Side-chain replacements in a nanobody against a probable Fe(2+)-trafficking protein

The target, a probable Fe(2+)-trafficking protein, had this sequence: MARMVYCIKLNQELEGLDKAPIPGEIGKRVYEQVSKQAWKMFEEHFKMVMNEYRLNLMDPRTDEIFKQQVQQFLFSGTAARPEGFVEPTS

The binder, a nanobody (VHH), started from this sequence: QVQLVESGGGLVQPGGSLRLSCVDSRSISSRYYTNWYRQAPGKERELVAALNSIGLTSYADSVKGRFTISRDNAKNTVYLQMRDLKPEDTAVYYCNLRNSLSPGSEPWGQGTQVTVSS

The site combined a target loop from K19 to P23, a second loop carrying N56, L57 and M58, and helices on which nonpolar F46, M50 and F66 lay among charged E43, K47, D63 and K67. Of the binder's three variable loops, CDR1 met target P23 and D63, CDR2 covered the second loop and much of the helical surface, and CDR3 reached target L57, D63 and K67. Numbering was sequential along each chain and followed no antibody scheme. All structures and changes in binding came from computation, not experiment.

The binder replacements A50M+L56I+L101Q made predicted binding much weaker than that of the starting design. In CDR2, binder A50 had rested against target L57, and binder L56 against target F46, K47 and M50, while L101 of CDR3 had touched target K67. The variant could not be placed reliably on the target. A long methionine may have crowded the space that alanine occupied, but the three effects could not be separated.

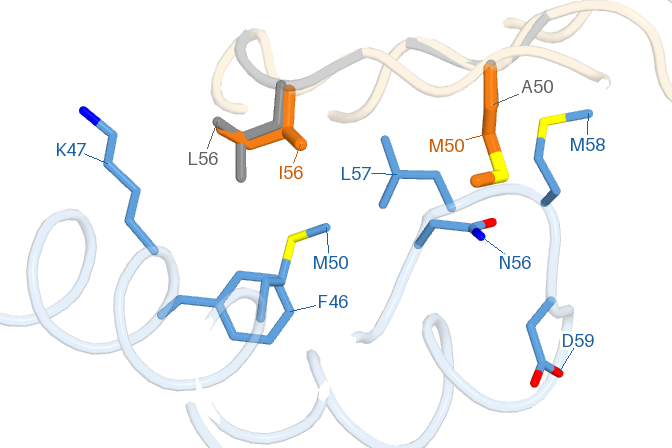
Binder L56I and A50M are laid onto the earlier pose near target F46, K47, M50 and L57, with old side chains gray, new ones orange and target residues blue. Here and below, any dashes link polar atoms that lie close in one sampled model; the description keeps to bonds found in a majority of the models.

S58T, in CDR2 of the starting design, brought a large predicted loss. The serine had fitted against target N56, L57 and M58 and formed a hydrogen bond to the backbone of that L57. With threonine, no dependable binding geometry emerged. Threonine keeps the hydroxyl but adds a methyl group beside it, so the fit against this target loop was probably too close to admit a branch.

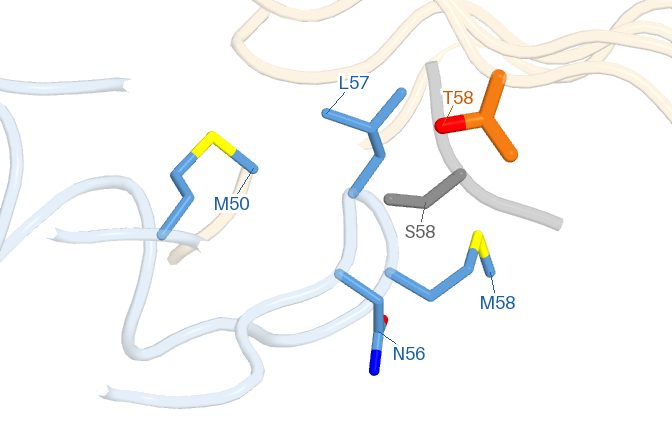
Binder S58T is shown with target N56, L57 and M58.

R31D+S53D+L101K, one replacement in each CDR, came out behind the starting design in the prediction. Binder R31 had only grazed target P23, and binder S53 had made glancing contact with target P21, I22 and F66. The variant's placement was uncertain. Exchanging binder L101 for lysine beside target K67 may have brought like charges together, although either aspartate could also have contributed.

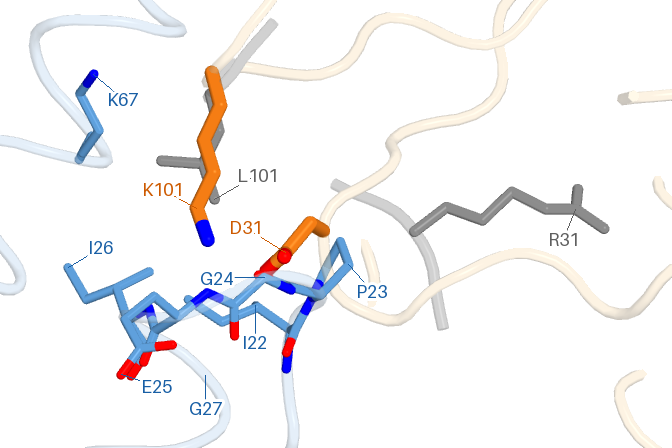
Binder R31D and L101K are laid onto the earlier pose near target I22, P23 and K67.

S100K, in CDR3, was predicted to be harmless but offered no gain, so the starting design was kept. The serine had lain against target D63, whereas the lysine found no lasting partner. A nearby carboxylate thus did not guarantee a salt bridge, perhaps because the flexible lysine was as well accommodated in water.

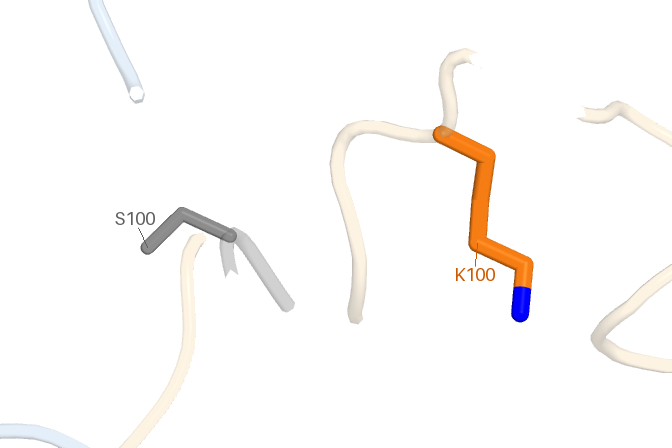
Binder S100K is shown with the old binder laid onto the new pose and no target residue close enough to draw.

The calculation disfavored T57L in CDR2, and it was not retained. The binder's threonine had made only marginal contact with target L57, and the variant had no well-defined position on the target. So small a contact did not explain the loss.

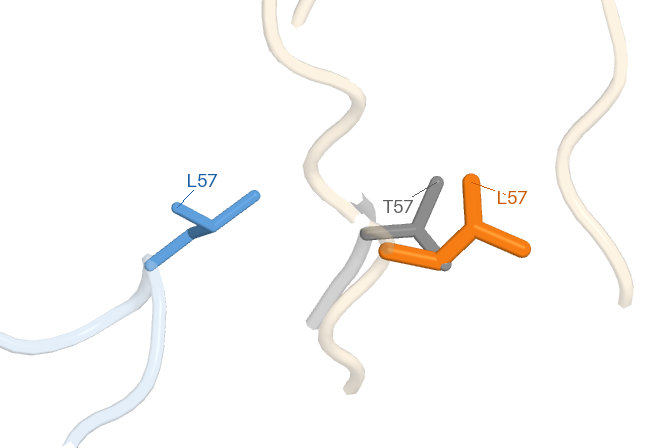
Binder T57L is shown beside the target's L57.

Y33I+S100W+L101Y gave stronger predicted binding and became the best design so far. In CDR1, Y33 had packed against target D63 and hydrogen-bonded to it, while isoleucine scarcely reached it. In CDR3, position 100 exchanged serine's contact with target D63 for tryptophan packing against target I22, F66 and K67, and position 101 moved from target K67 to P23 and G24. Broad aromatic rings suit such nonpolar surfaces and may have outweighed the lost hydrogen bond, but no single replacement could be credited.

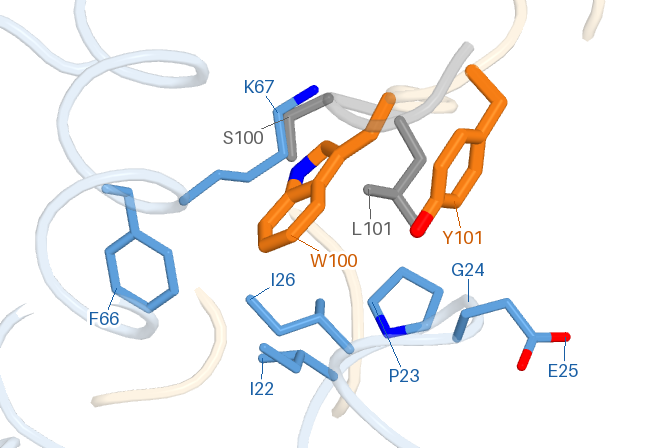
Binder L101Y and S100W are shown with target I22, P23, G24, F66 and K67.

On this new background, S58G was predicted to be very harmful and was dropped. The CDR2 serine had hydrogen-bonded to both target N56 and the backbone of target L57. Glycine lost these bonds and only brushed target L57 and M58. Together with the threonine result, this suggested that the position needed a hydroxyl on a small, unbranched side chain.

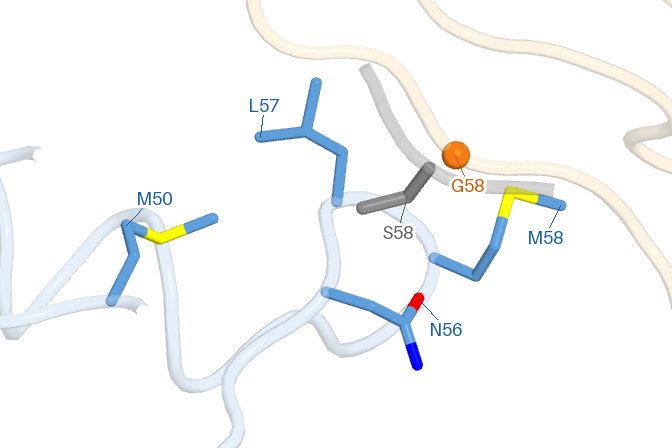
Binder S58G is shown with target N56, L57 and M58.

R31L+L56P+Y101F fell far behind the best design so far in the prediction. Binder R31 had lain against target P21 and I22, binder L56 against target F46, K47 and M50, and binder Y101 against target P23 and G24. No trustworthy complex was obtained for the variant. Proline could have both shortened the reach of position 56 and distorted CDR2, but the removal of the arginine's charge or the tyrosine's hydroxyl might also have mattered.

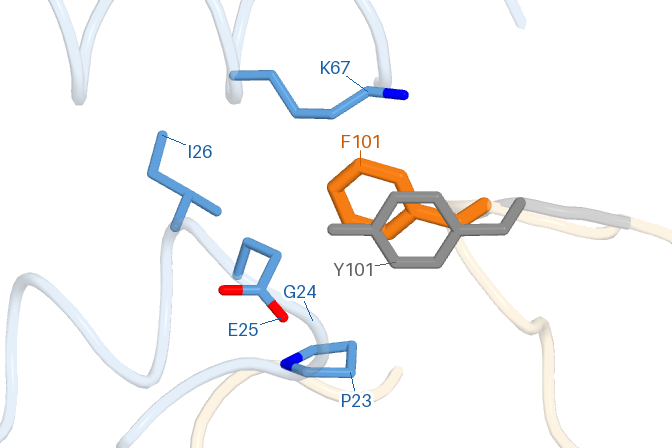
Binder Y101F is laid onto the earlier pose near target P23, G24, I26 and K67.

W100A left predicted binding about the same, and the tryptophan stayed. Its contacts with target I22, F66 and K67 gave way to an alanine contact with target D63. Meanwhile binder Y101 left target G24 and settled against target I26, F66 and K67, and binder S58 lost its hydrogen bond to target N56. The tyrosine appeared to take over part of the vacated surface, which would explain why so large a CDR3 side chain was dispensable.

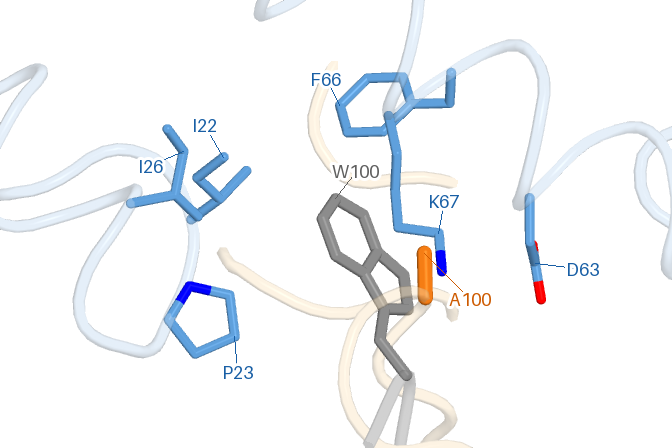
Binder W100A is shown with target I22, D63, F66 and K67.

L56F, in CDR2, produced a predicted loss and was not carried forward. Like leucine, phenylalanine touched target K47 and M50, but it lost target F46 and met the polar target N51 instead. Hydrophobic character alone was apparently insufficient, and the flat, rigid ring probably fitted this helical patch less well than leucine did.

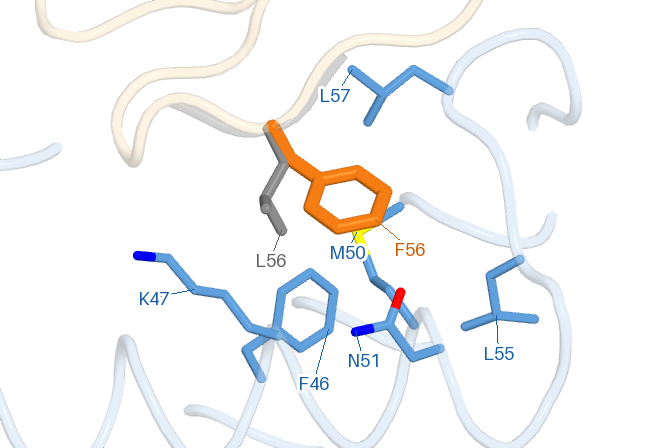
Binder L56F is shown with target F46, K47, M50 and N51.

With R98M in CDR3, predicted binding was much weaker than for the best design so far. The arginine had linked two parts of the site, through a salt bridge to target D63 and a hydrogen bond to the backbone of target L57. Methionine is also long, but its neutral side chain can supply neither interaction. This was the likely reason that the variant found no convincing binding orientation.

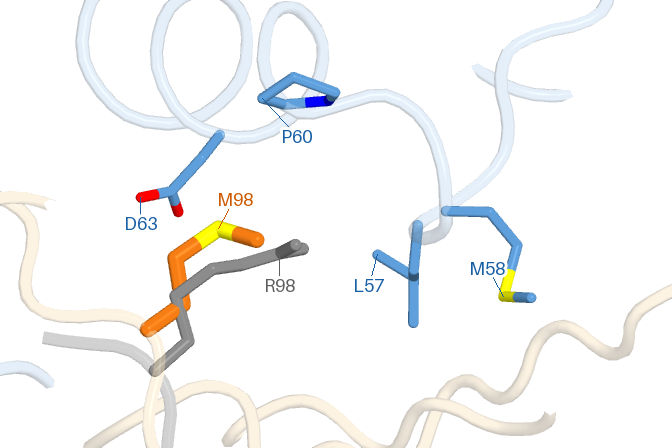
Binder R98M is shown with target L57, M58, P60 and D63.

S27D+Y32D+L56K was strongly disfavored by the calculation and was discarded. In CDR1, S27 had just reached target K19 and Y32 had rested on target P23, while L56 of CDR2 had covered target F46, K47 and M50. The new contacts could not be assigned with confidence. Losing an aromatic ring against proline and placing lysine near target K47 were both plausible costs, though neither was tested alone.

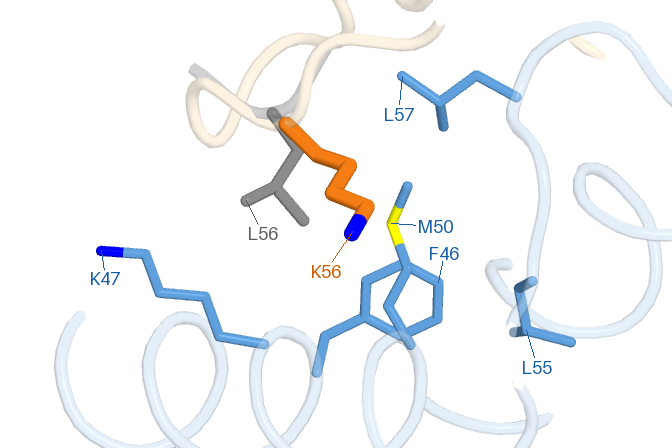
Binder L56K is laid onto the earlier pose near target F46, K47 and M50.

A large predicted loss followed I54T in CDR2, so isoleucine remained. It had packed against target E43, F46 and F66, and the threonine variant could not be positioned with any certainty. Threonine branches in the same way but is smaller and polar, which pointed to a need for nonpolar bulk against the two target rings.

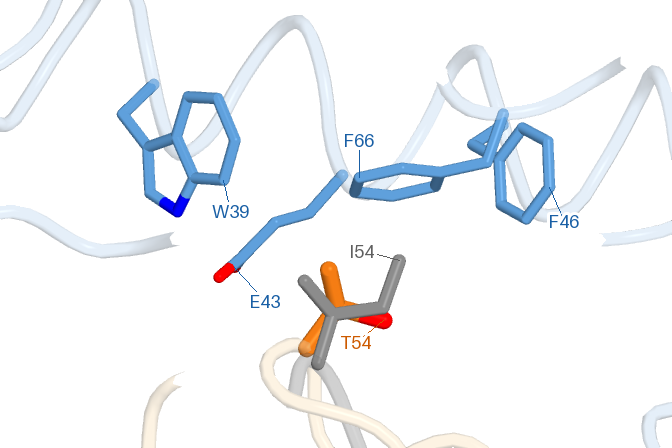
Binder I54T is shown with target W39, E43, F46 and F66.

L51V+I54L+Y59F, all in CDR2, came out level with the best design so far in the prediction and was not adopted. Binder positions 51 and 59 kept their faint contacts with target L57 and M58, respectively. Leucine at binder position 54 preserved the packing against target E43, F46 and F66 and added target W39, while binder S58 lost its hydrogen bond to target N56. Set beside I54T, the result suggested that size and nonpolar character mattered more there than exact branching.

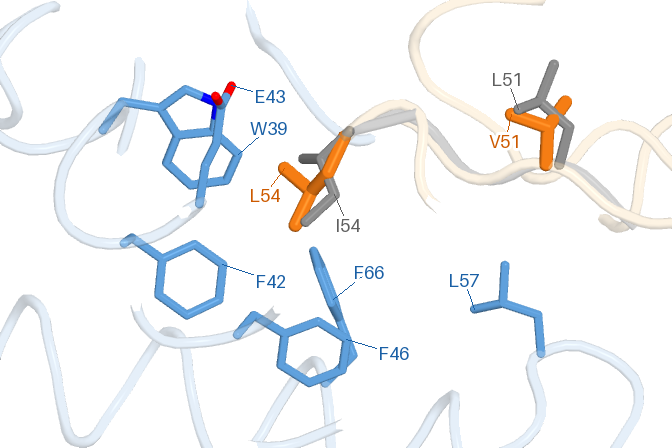
Binder I54L and L51V are shown with target W39, E43, F46, L57 and F66.

N52D, in CDR2, was predicted to be helpful and joined the best design so far. Aspartate lay against target L57 as asparagine had, without forming a salt bridge to the target. The contacts changed elsewhere: binder N99 gained target P23, and binder W100 gained target F46 and L57 while leaving K67. Binder Y101 lost target G24, and the hydrogen bond from binder S58 to target N56 disappeared. The benefit may therefore have been indirect, with the new charge altering how CDR3 sat on the site.

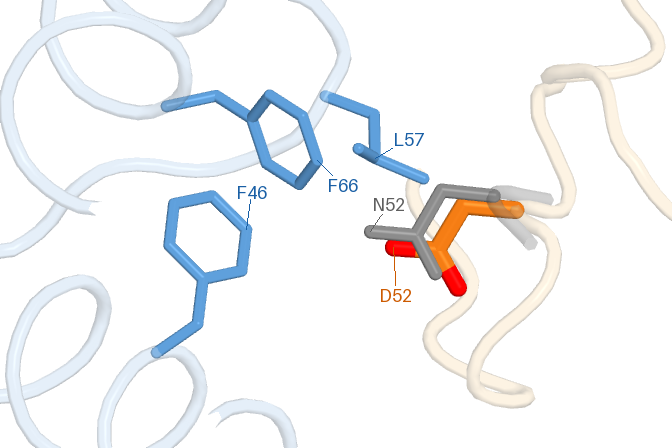
Binder N52D is shown with target F46, L57 and F66.

Added to that design, S53P in CDR2 brought a predicted gain and was carried forward. The serine had skimmed target P21, the proline made no persistent target contact, and binder W100 lost its contact with target L57. The contacts did not account for the gain. Proline restricts the backbone and may have held CDR2 in a shape suited to the site.

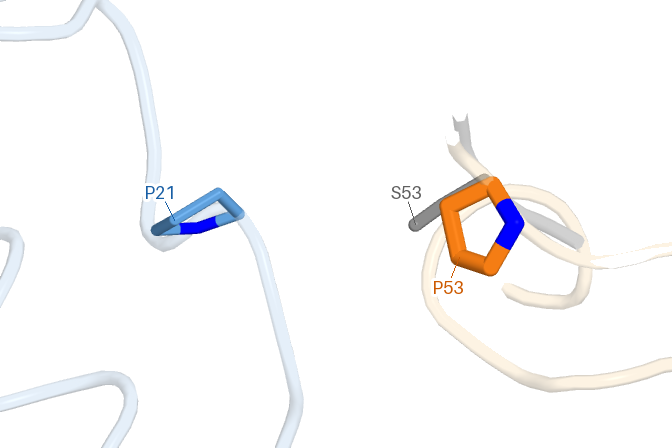
Binder S53P is shown with target P21.

Y101M, in CDR3, made predicted binding much weaker than that of the proline-containing design and was rejected. The tyrosine had packed against target I26 and K67, whereas methionine held no steady contact, and binder I54 also lost its contact with target K47. A broad, rigid ring probably covered the isoleucine and the hydrocarbon part of the lysine in a way that a flexible chain could not.

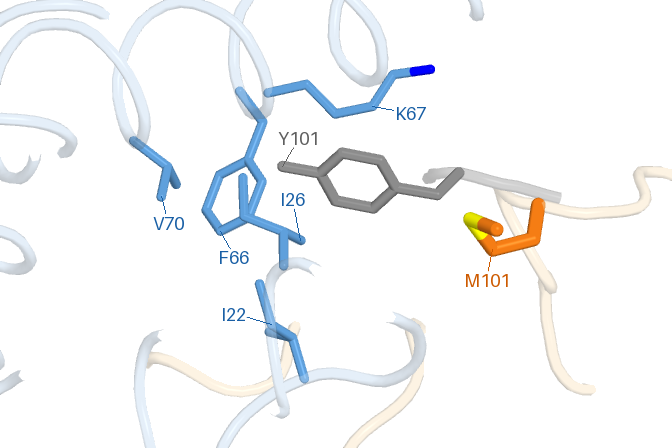
Binder Y101M is shown with target I22, I26, F66 and K67.

The best design overall carried Y33I+N52D+S53P+S100W+L101Y. Its predicted binding was much stronger than that of the starting design, and its interface was modelled with confidence. Its sequence was: QVQLVESGGGLVQPGGSLRLSCVDSRSISSRYITNWYRQAPGKERELVAALDPIGLTSYADSVKGRFTISRDNAKNTVYLQMRDLKPEDTAVYYCNLRNWYSPGSEPWGQGTQVTVSS

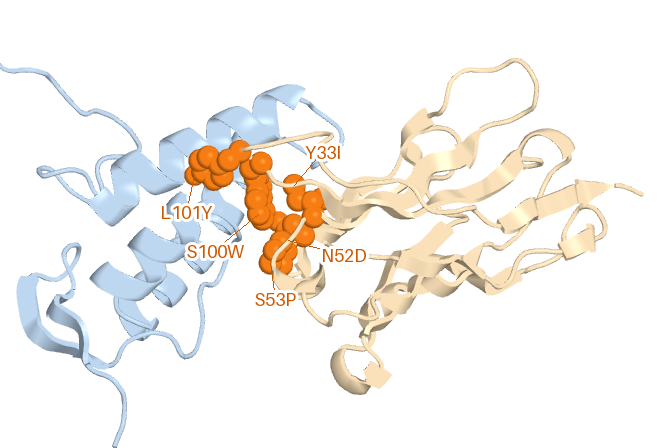
The whole final complex is shown with the target pale blue, the binder pale orange and the side chains that differ from the start as orange spheres.

Against this target, the predictions favored two precise polar anchors on the binder: serine at 58, bonded to the backbone of target L57, and arginine at 98, joining that backbone to target D63. They also favored aliphatic side chains on the helical patch around target F46, with isoleucine or leucine at binder position 54 and leucine at 56, and a tyrosine at binder position 101 against target I26 and K67. Aspartate at 52 and proline at 53 were preferred in CDR2, probably for indirect reasons, while position 100 of CDR3 tolerated very different side chains. Binder R31, Y32, L47 and A50 provided further packing against the two target loops, but their individual importance was not established.

The changes that the predictions argued against in the binder were branching or loss of the hydroxyl at 58, loss of the charged group at 98, a small polar side chain at 54, an aromatic ring at 56, leucine at 57, and a flexible chain in place of the ring at 101.